# Side-chain swaps in a nanobody against a bacterial GYD domain protein

## Target and site

The target is a bacterial GYD domain-containing protein. Its site combines a helical surface with neighbouring strands, and offers both charged and hydrophobic side chains. The binder is a 115-residue nanobody. Nothing here is measured: all structures and binding effects are computed.

Target sequence: MPIYITLYNWTDQGIHNVKDAPARIRQTCQSAEAGGGRVLGVFLTMGQYDLVAISEVPDDETYAASLLAQGMMGNVRSTSLRAFSEEEFEGIVGRLP

Starting nanobody: QVQLQESGGGLVQAGGSLRLSCAASGSPVRLYSITWYRQAPGKQREWVATMFIAGLITYASSVEGRFTLSRDNAKNTVYLQMNSLKPEDTAVYYCNLWNLRGDYWGQGTQVTVSS

Residues are numbered sequentially along each chain, without an antibody numbering scheme. Every swap is in the nanobody, and each design is built on and compared with the template, the best design up to that point.

## Contacts across the CDR loops

The first design combines Ser33Thr, Ile53Gly and Arg101Tyr, and predicted affinity decreases. In the template, Ser33 hydrogen-bonds to the backbone of target Val39, Ile53 rests on target Leu40 and Phe43, and Arg101 pairs with target Glu86. The variant has no reliable placement, and no single swap can be blamed.

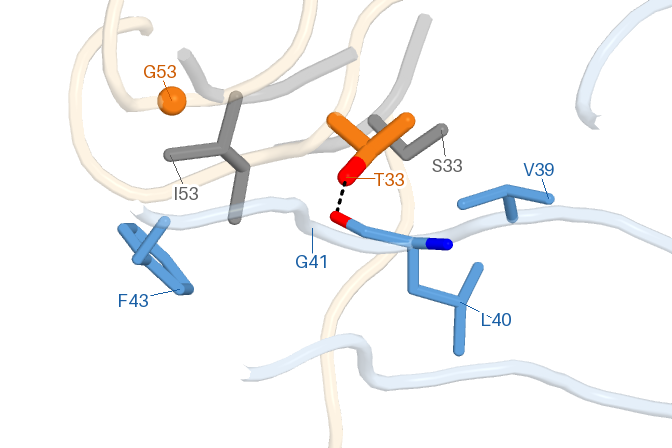
Ser33Thr and Ile53Gly near target Val39, Leu40 and Phe43, with old side chains gray, new ones orange and target residues blue. Throughout, dashed lines are the polar contacts of just the one model drawn; the text counts only contacts that most of the models share.

Ile53Tyr, Tyr59Thr and Leu100Val together are expected to hurt. They alter the residues whose backbones bond to target Leu40 and Gln30, and shorten the leucine lying against target Ile3 and Ile54. The resulting complex is too uncertain to interpret.

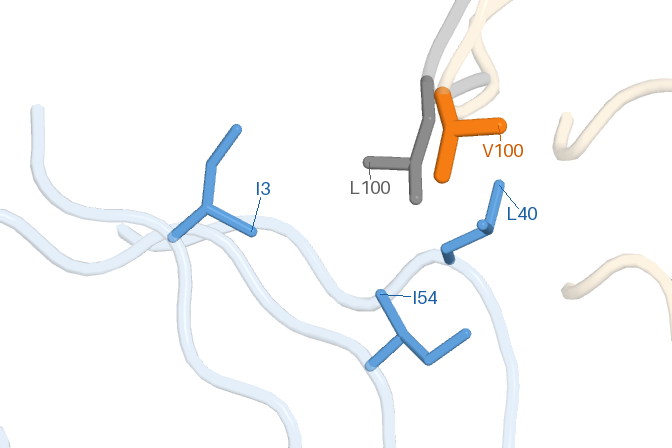
Leu100Val, laid onto the template's pose, with target Ile3, Leu40 and Ile54.

With Asp103Gln alone, the modelled interaction gets weaker. The CDR3 aspartate forms a salt bridge with target Arg38, which a neutral amide cannot reproduce. No dependable binding mode remains, suggesting that the charge pair helps hold the loop.

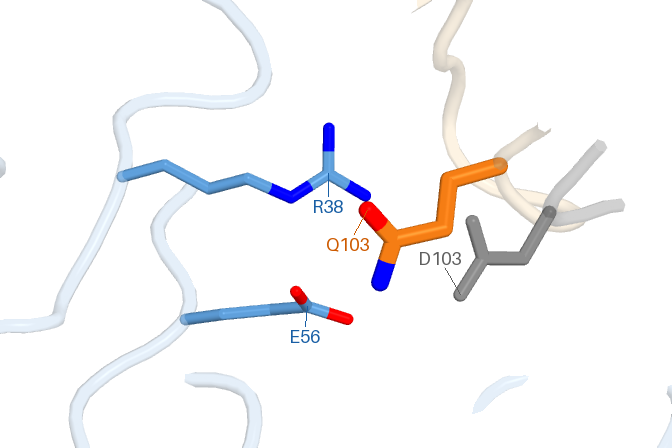
Asp103Gln with target Arg38 and Glu56.

Predicted affinity decreases for Ala54Leu, Thr58Ser and Leu100Asn. The template's Ala54 touches target Phe43, and its Thr58 meets target Cys29 and Gln30. A polar asparagine may suit Leu100's hydrophobic patch poorly, but the variant's position is unresolved and the three effects cannot be separated.

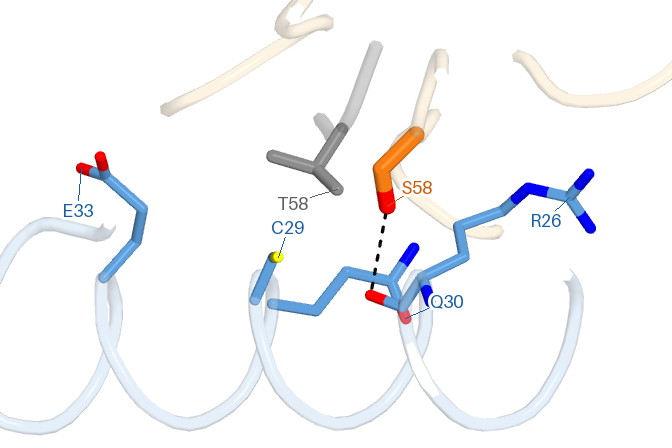
Thr58Ser with target Arg26, Cys29, Gln30 and Glu33.

## CDR3 and the target's strands

Arg101Gly is expected to hurt. Glycine gives up the salt bridge to target Glu86 and makes the loop more flexible. Either could explain why the nanobody no longer settles into a clear orientation.

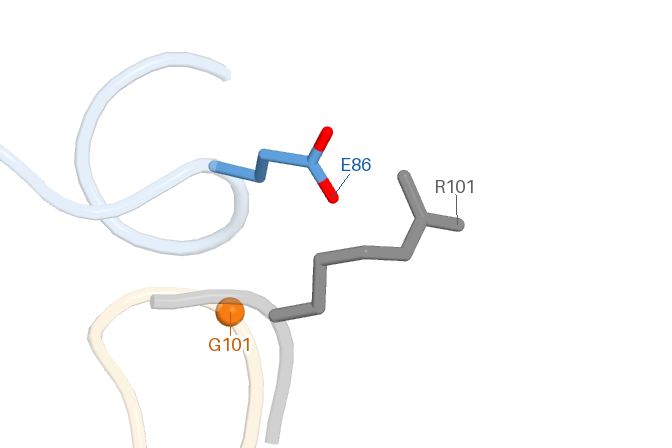
Arg101Gly, laid onto the template's pose, with target Glu86.

The modelled interaction also gets weaker with Leu100Tyr. Leucine fits against target Ile3 and Ile54, whereas the tyrosine variant cannot be placed with assurance. This patch may prefer leucine's branched, nonpolar shape to a ring with a hydroxyl.

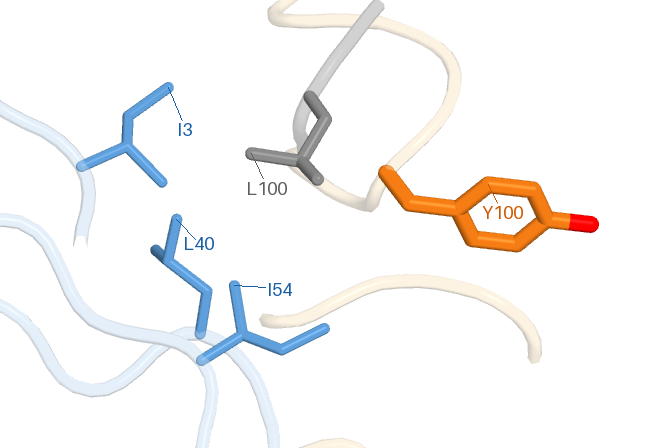
Leu100Tyr with target Ile3, Leu40 and Ile54.

For Ser33Trp, Ala54Asp and Trp98Leu, predicted affinity decreases. These swaps add bulk by target Val39, put a charge where alanine met target Phe43, and remove the indole covering target Arg38, Val39, Leu40 and Glu56. Any of them could account for the poorly defined complex.

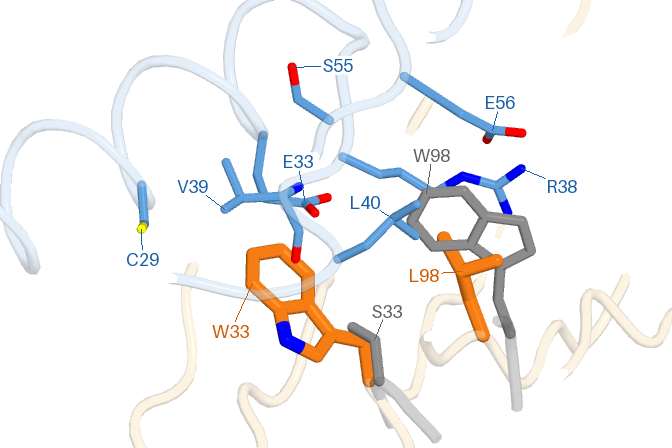
Trp98Leu and Ser33Trp with target Glu33, Arg38, Val39, Leu40 and Glu56.

Trp98Arg on its own is expected to hurt. Arginine might pair with target Glu56, but it trades a broad ring for a positive charge where tryptophan lay on target Arg38. Lost packing or repulsion may be why no credible arrangement emerges.

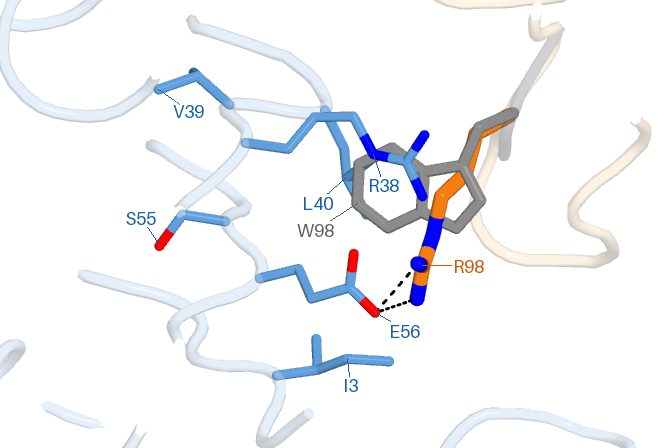
Trp98Arg with target Arg38, Val39, Leu40 and Glu56.

Combining Thr50Lys, Leu100Ala and Arg101Ala makes the modelled interaction weaker. Lysine replaces a hydrogen-bond partner of target Glu33, while the alanines strip CDR3 of side chains reaching target Ile3, Ile54 and Glu86. The docking is uncertain, so the lysine cannot be judged separately.

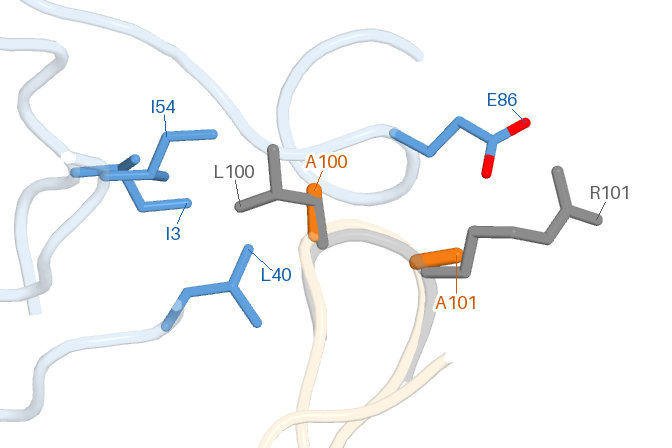
Leu100Ala and Arg101Ala with target Ile3, Leu40, Ile54 and Glu86.

## Between the helix and the strand

Predicted affinity decreases with Ser33Glu. The CDR1 serine touches target Leu40 and bonds to the target's Val39 backbone, and the variant lacks a trustworthy fit. Repulsion from the target's own Glu33 is a plausible cause.

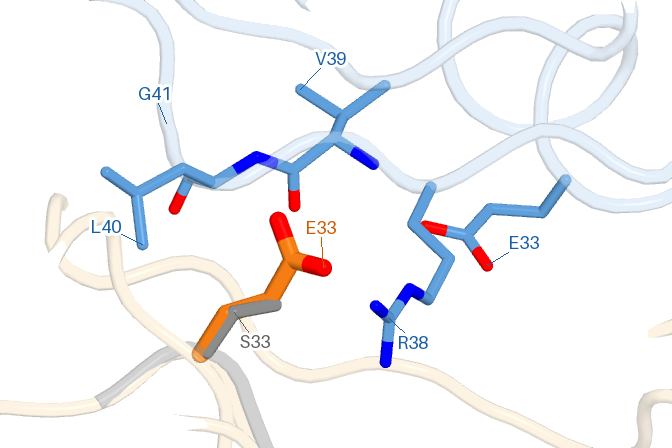
Ser33Glu, laid onto the template's pose, with target Glu33, Arg38, Val39 and Leu40.

Thr50Asn, Leu56Phe and Tyr59Phe are jointly expected to hurt. The original residues all face the helix, contacting target Glu33, Arg26 and Gln30 respectively. The new contacts cannot be established, leaving each swap's effect open.

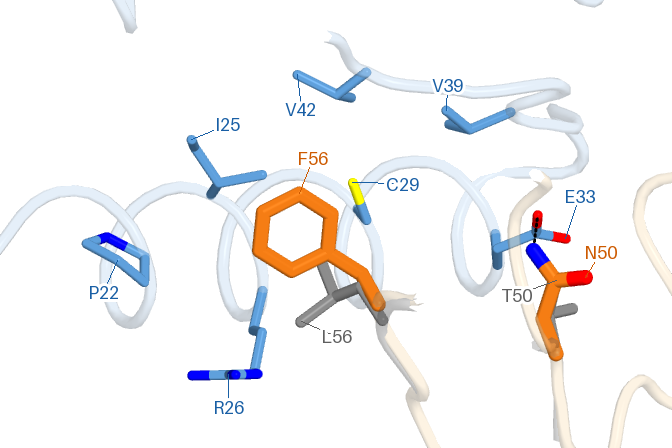
Leu56Phe and Thr50Asn with target Pro22, Ile25, Arg26, Glu33 and Val42.

With Ser33Arg, predicted affinity increases. Arginine keeps serine's contacts with target Val39 and Leu40, adds a salt bridge to target Glu33, and lies along target Arg38 despite their like charges. Nanobody Tyr37 replaces Thr50 as a hydrogen-bond partner of that glutamate, and nanobody Trp47 loses some helix contact. Given the opposite result with Ser33Glu, charge complementarity is the likely explanation. This design becomes the template.

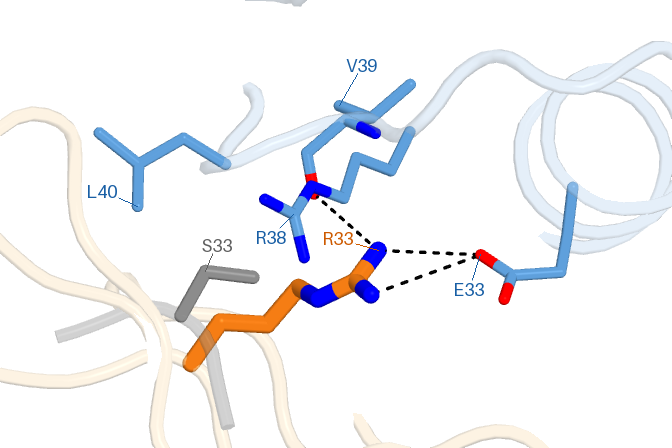
Ser33Arg with target Glu33, Arg38, Val39 and Leu40.

Adding Ile34Met, Phe52Asp and Trp98Tyr makes the modelled interaction much stronger. Nanobody position 34 has no steady target contact before or after. Phe52 lay on target Cys29 and Val39, whereas Asp52 meets target Leu40 and Gly41. Tyr98 retains target Arg38 but lets go of Leu40 and Glu56. Nanobody Trp47 and Thr50 regain helix packing as Tyr37 loses its hydrogen bond. The nanobody may be better seated, though the contacts do not readily explain so large a gain. All three swaps enter the template.

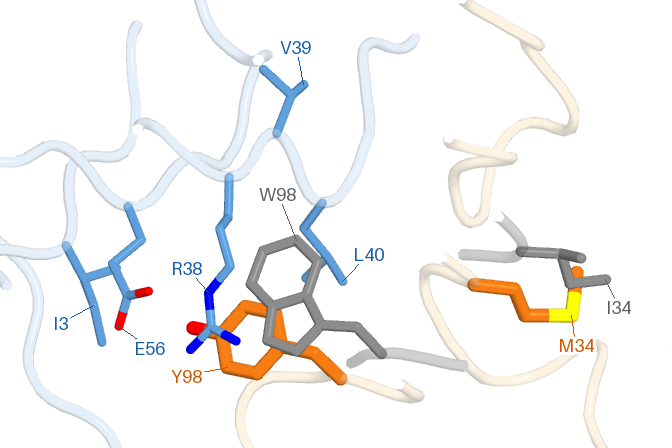
Trp98Tyr and Ile34Met with target Arg38, Val39, Leu40 and Glu56.

Thr50Val, Tyr59Phe and Asp103Leu decrease predicted affinity sharply. Each removes a polar group, from residues contacting target Glu33, Gln30 and Arg38 respectively, and the binding geometry becomes indeterminate. Losing the Arg38 salt bridge is a likely contributor, as with Asp103Gln.

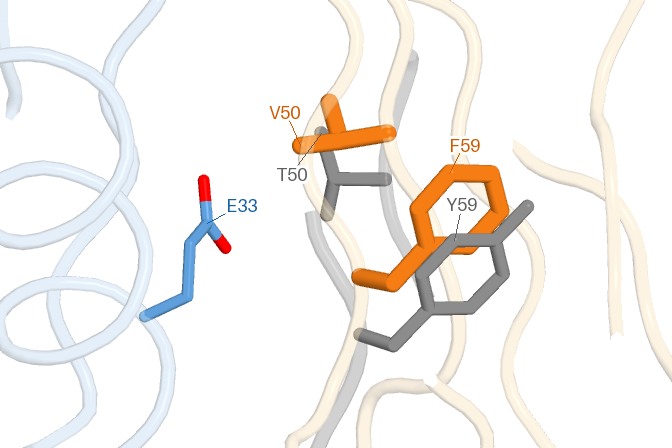
Tyr59Phe and Thr50Val with target Glu33.

Ile53Leu, Leu56Phe and Tyr98Trp are expected to help. Leu53 keeps the backbone bond and packing with target Leu40 but leaves target Phe43. Leu56 touched target Arg26 and Cys29, whereas Phe56 spreads over target Pro22, Ile25, Arg26 and Val42. The restored Trp98 recovers target Leu40 and Glu56.

Elsewhere, nanobody Asp52 exchanges its Leu40 contact for a hydrogen bond to the target's Val42 backbone, and nanobody Glu64 bonds to target Gln30 as Thr58 withdraws from it. Broader aromatic packing may contribute, but no swap is isolated, and Leu56Phe also appeared in a weaker combination. This design is the new template.

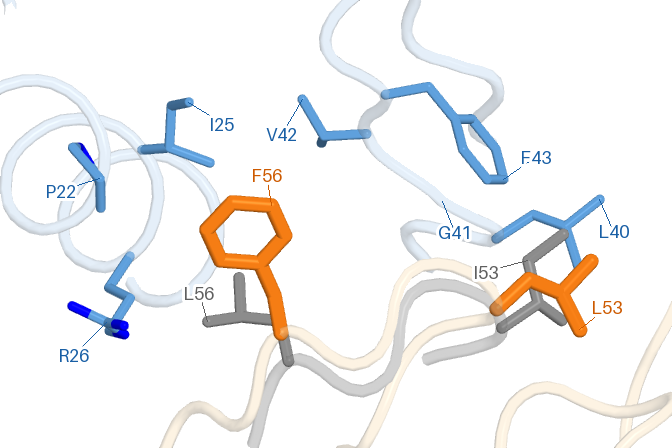
Leu56Phe and Ile53Leu with target Pro22, Ile25, Arg26, Leu40, Val42 and Phe43.

## Around target Arg38, Gln30 and Phe43

Asp103Glu decreases predicted affinity. The salt bridge with target Arg38 survives, and nanobody Thr58 regains target Gln30, so the contacts show no obvious loss. The longer, more flexible side chain may make the same pairing at greater cost.

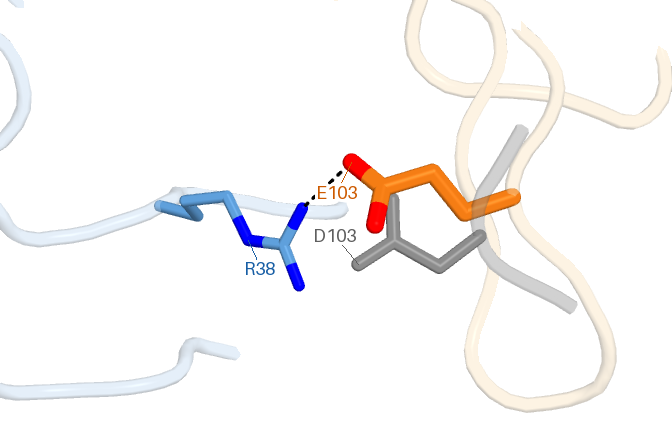
Asp103Glu with target Arg38.

Asn96Trp is expected to hurt considerably. The template's asparagine only grazes target Arg38, and the tryptophan variant finds no convincing position. A large ring probably crowds an arginine already flanked by nanobody Arg33, Trp98 and Asp103.

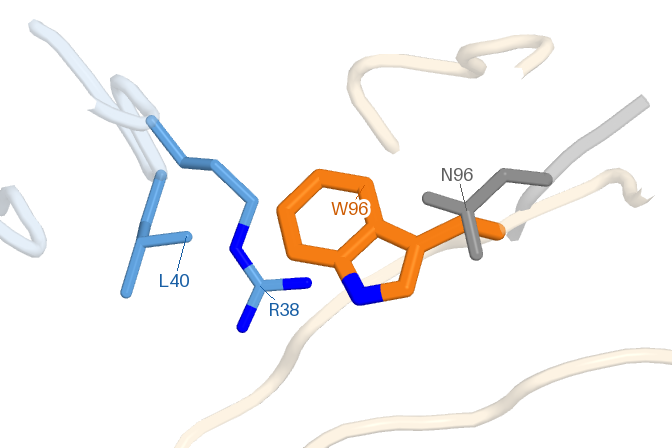
Asn96Trp with target Arg38 and Leu40.

Made alone, Tyr59Phe leaves the modelled interaction weaker. The hydrogen bond to target Gln30 comes from the nanobody's backbone and persists. The interface contacts do not explain why losing the hydroxyl matters.

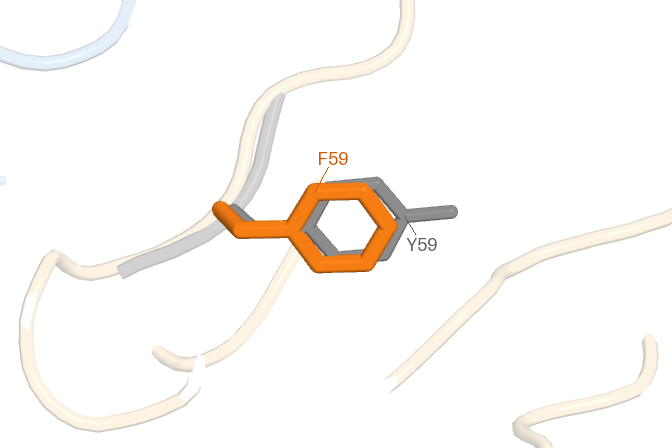
Tyr59Phe, with no target residue close enough to be drawn.

With Leu53Phe, predicted affinity decreases steeply. Phenylalanine keeps the interactions with target Leu40 and reaches target Phe43. Nanobody Thr58 and Leu100 also gain packing, while Glu64 loses its bond to target Gln30. The ring may shift the nanobody unfavorably, though the size of the drop is unexplained. Added contact evidently need not improve a design.

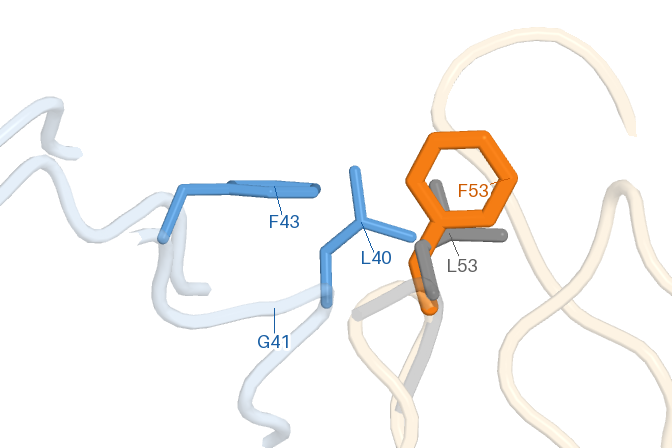
Leu53Phe with target Leu40, Gly41 and Phe43.

## The complex as a whole

The best design carries Ser33Arg, Ile34Met, Phe52Asp, Ile53Leu and Leu56Phe, with Trp98 back as it began. Its predicted affinity is far above the starting nanobody's, and its interface is modelled with confidence.

Final nanobody: QVQLQESGGGLVQAGGSLRLSCAASGSPVRLYRMTWYRQAPGKQREWVATMDLAGFITYASSVEGRFTLSRDNAKNTVYLQMNSLKPEDTAVYYCNLWNLRGDYWGQGTQVTVSS

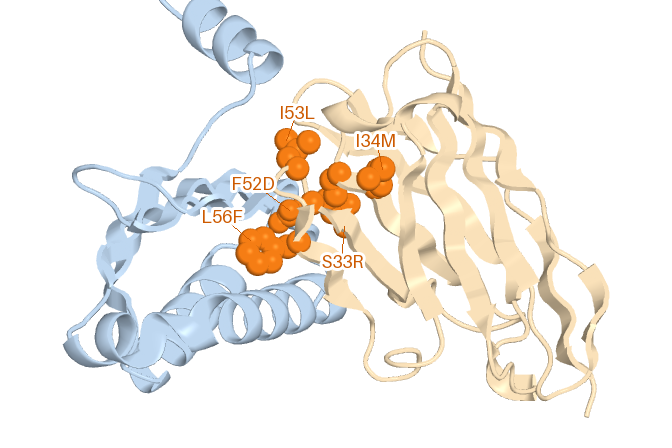
The final complex, with the target pale blue, the nanobody pale orange and side chains that differ from the start as orange spheres.

## What the target wants

The predictions favor complementary charges: arginine at nanobody position 33 for target Glu33, and aspartate at 103, in preference to glutamate or glutamine, for target Arg38. Along the target's strand, the best design bonds to the backbone of Val39, Leu40 and Val42 through its Arg33, Leu53 and Asp52.

Packing calls for matched shapes. The predictions favor an aliphatic side chain at nanobody position 53, leucine at 100, and an aromatic residue at 98 over target Arg38. On the helix, the best design uses Trp47, Thr50 and Phe56, with Tyr59 and Glu64 bonding to target Gln30. Support for Met34, Asp52 and Phe56 comes only from combined swaps.

In the nanobody, the predictions argue against glutamate at 33, phenylalanine at 53 or 59, tryptophan at 96, arginine at 98 and tyrosine at 100. Glycine at 101 is also disfavored in the starting design, although Arg101's salt bridge is absent from the final interface.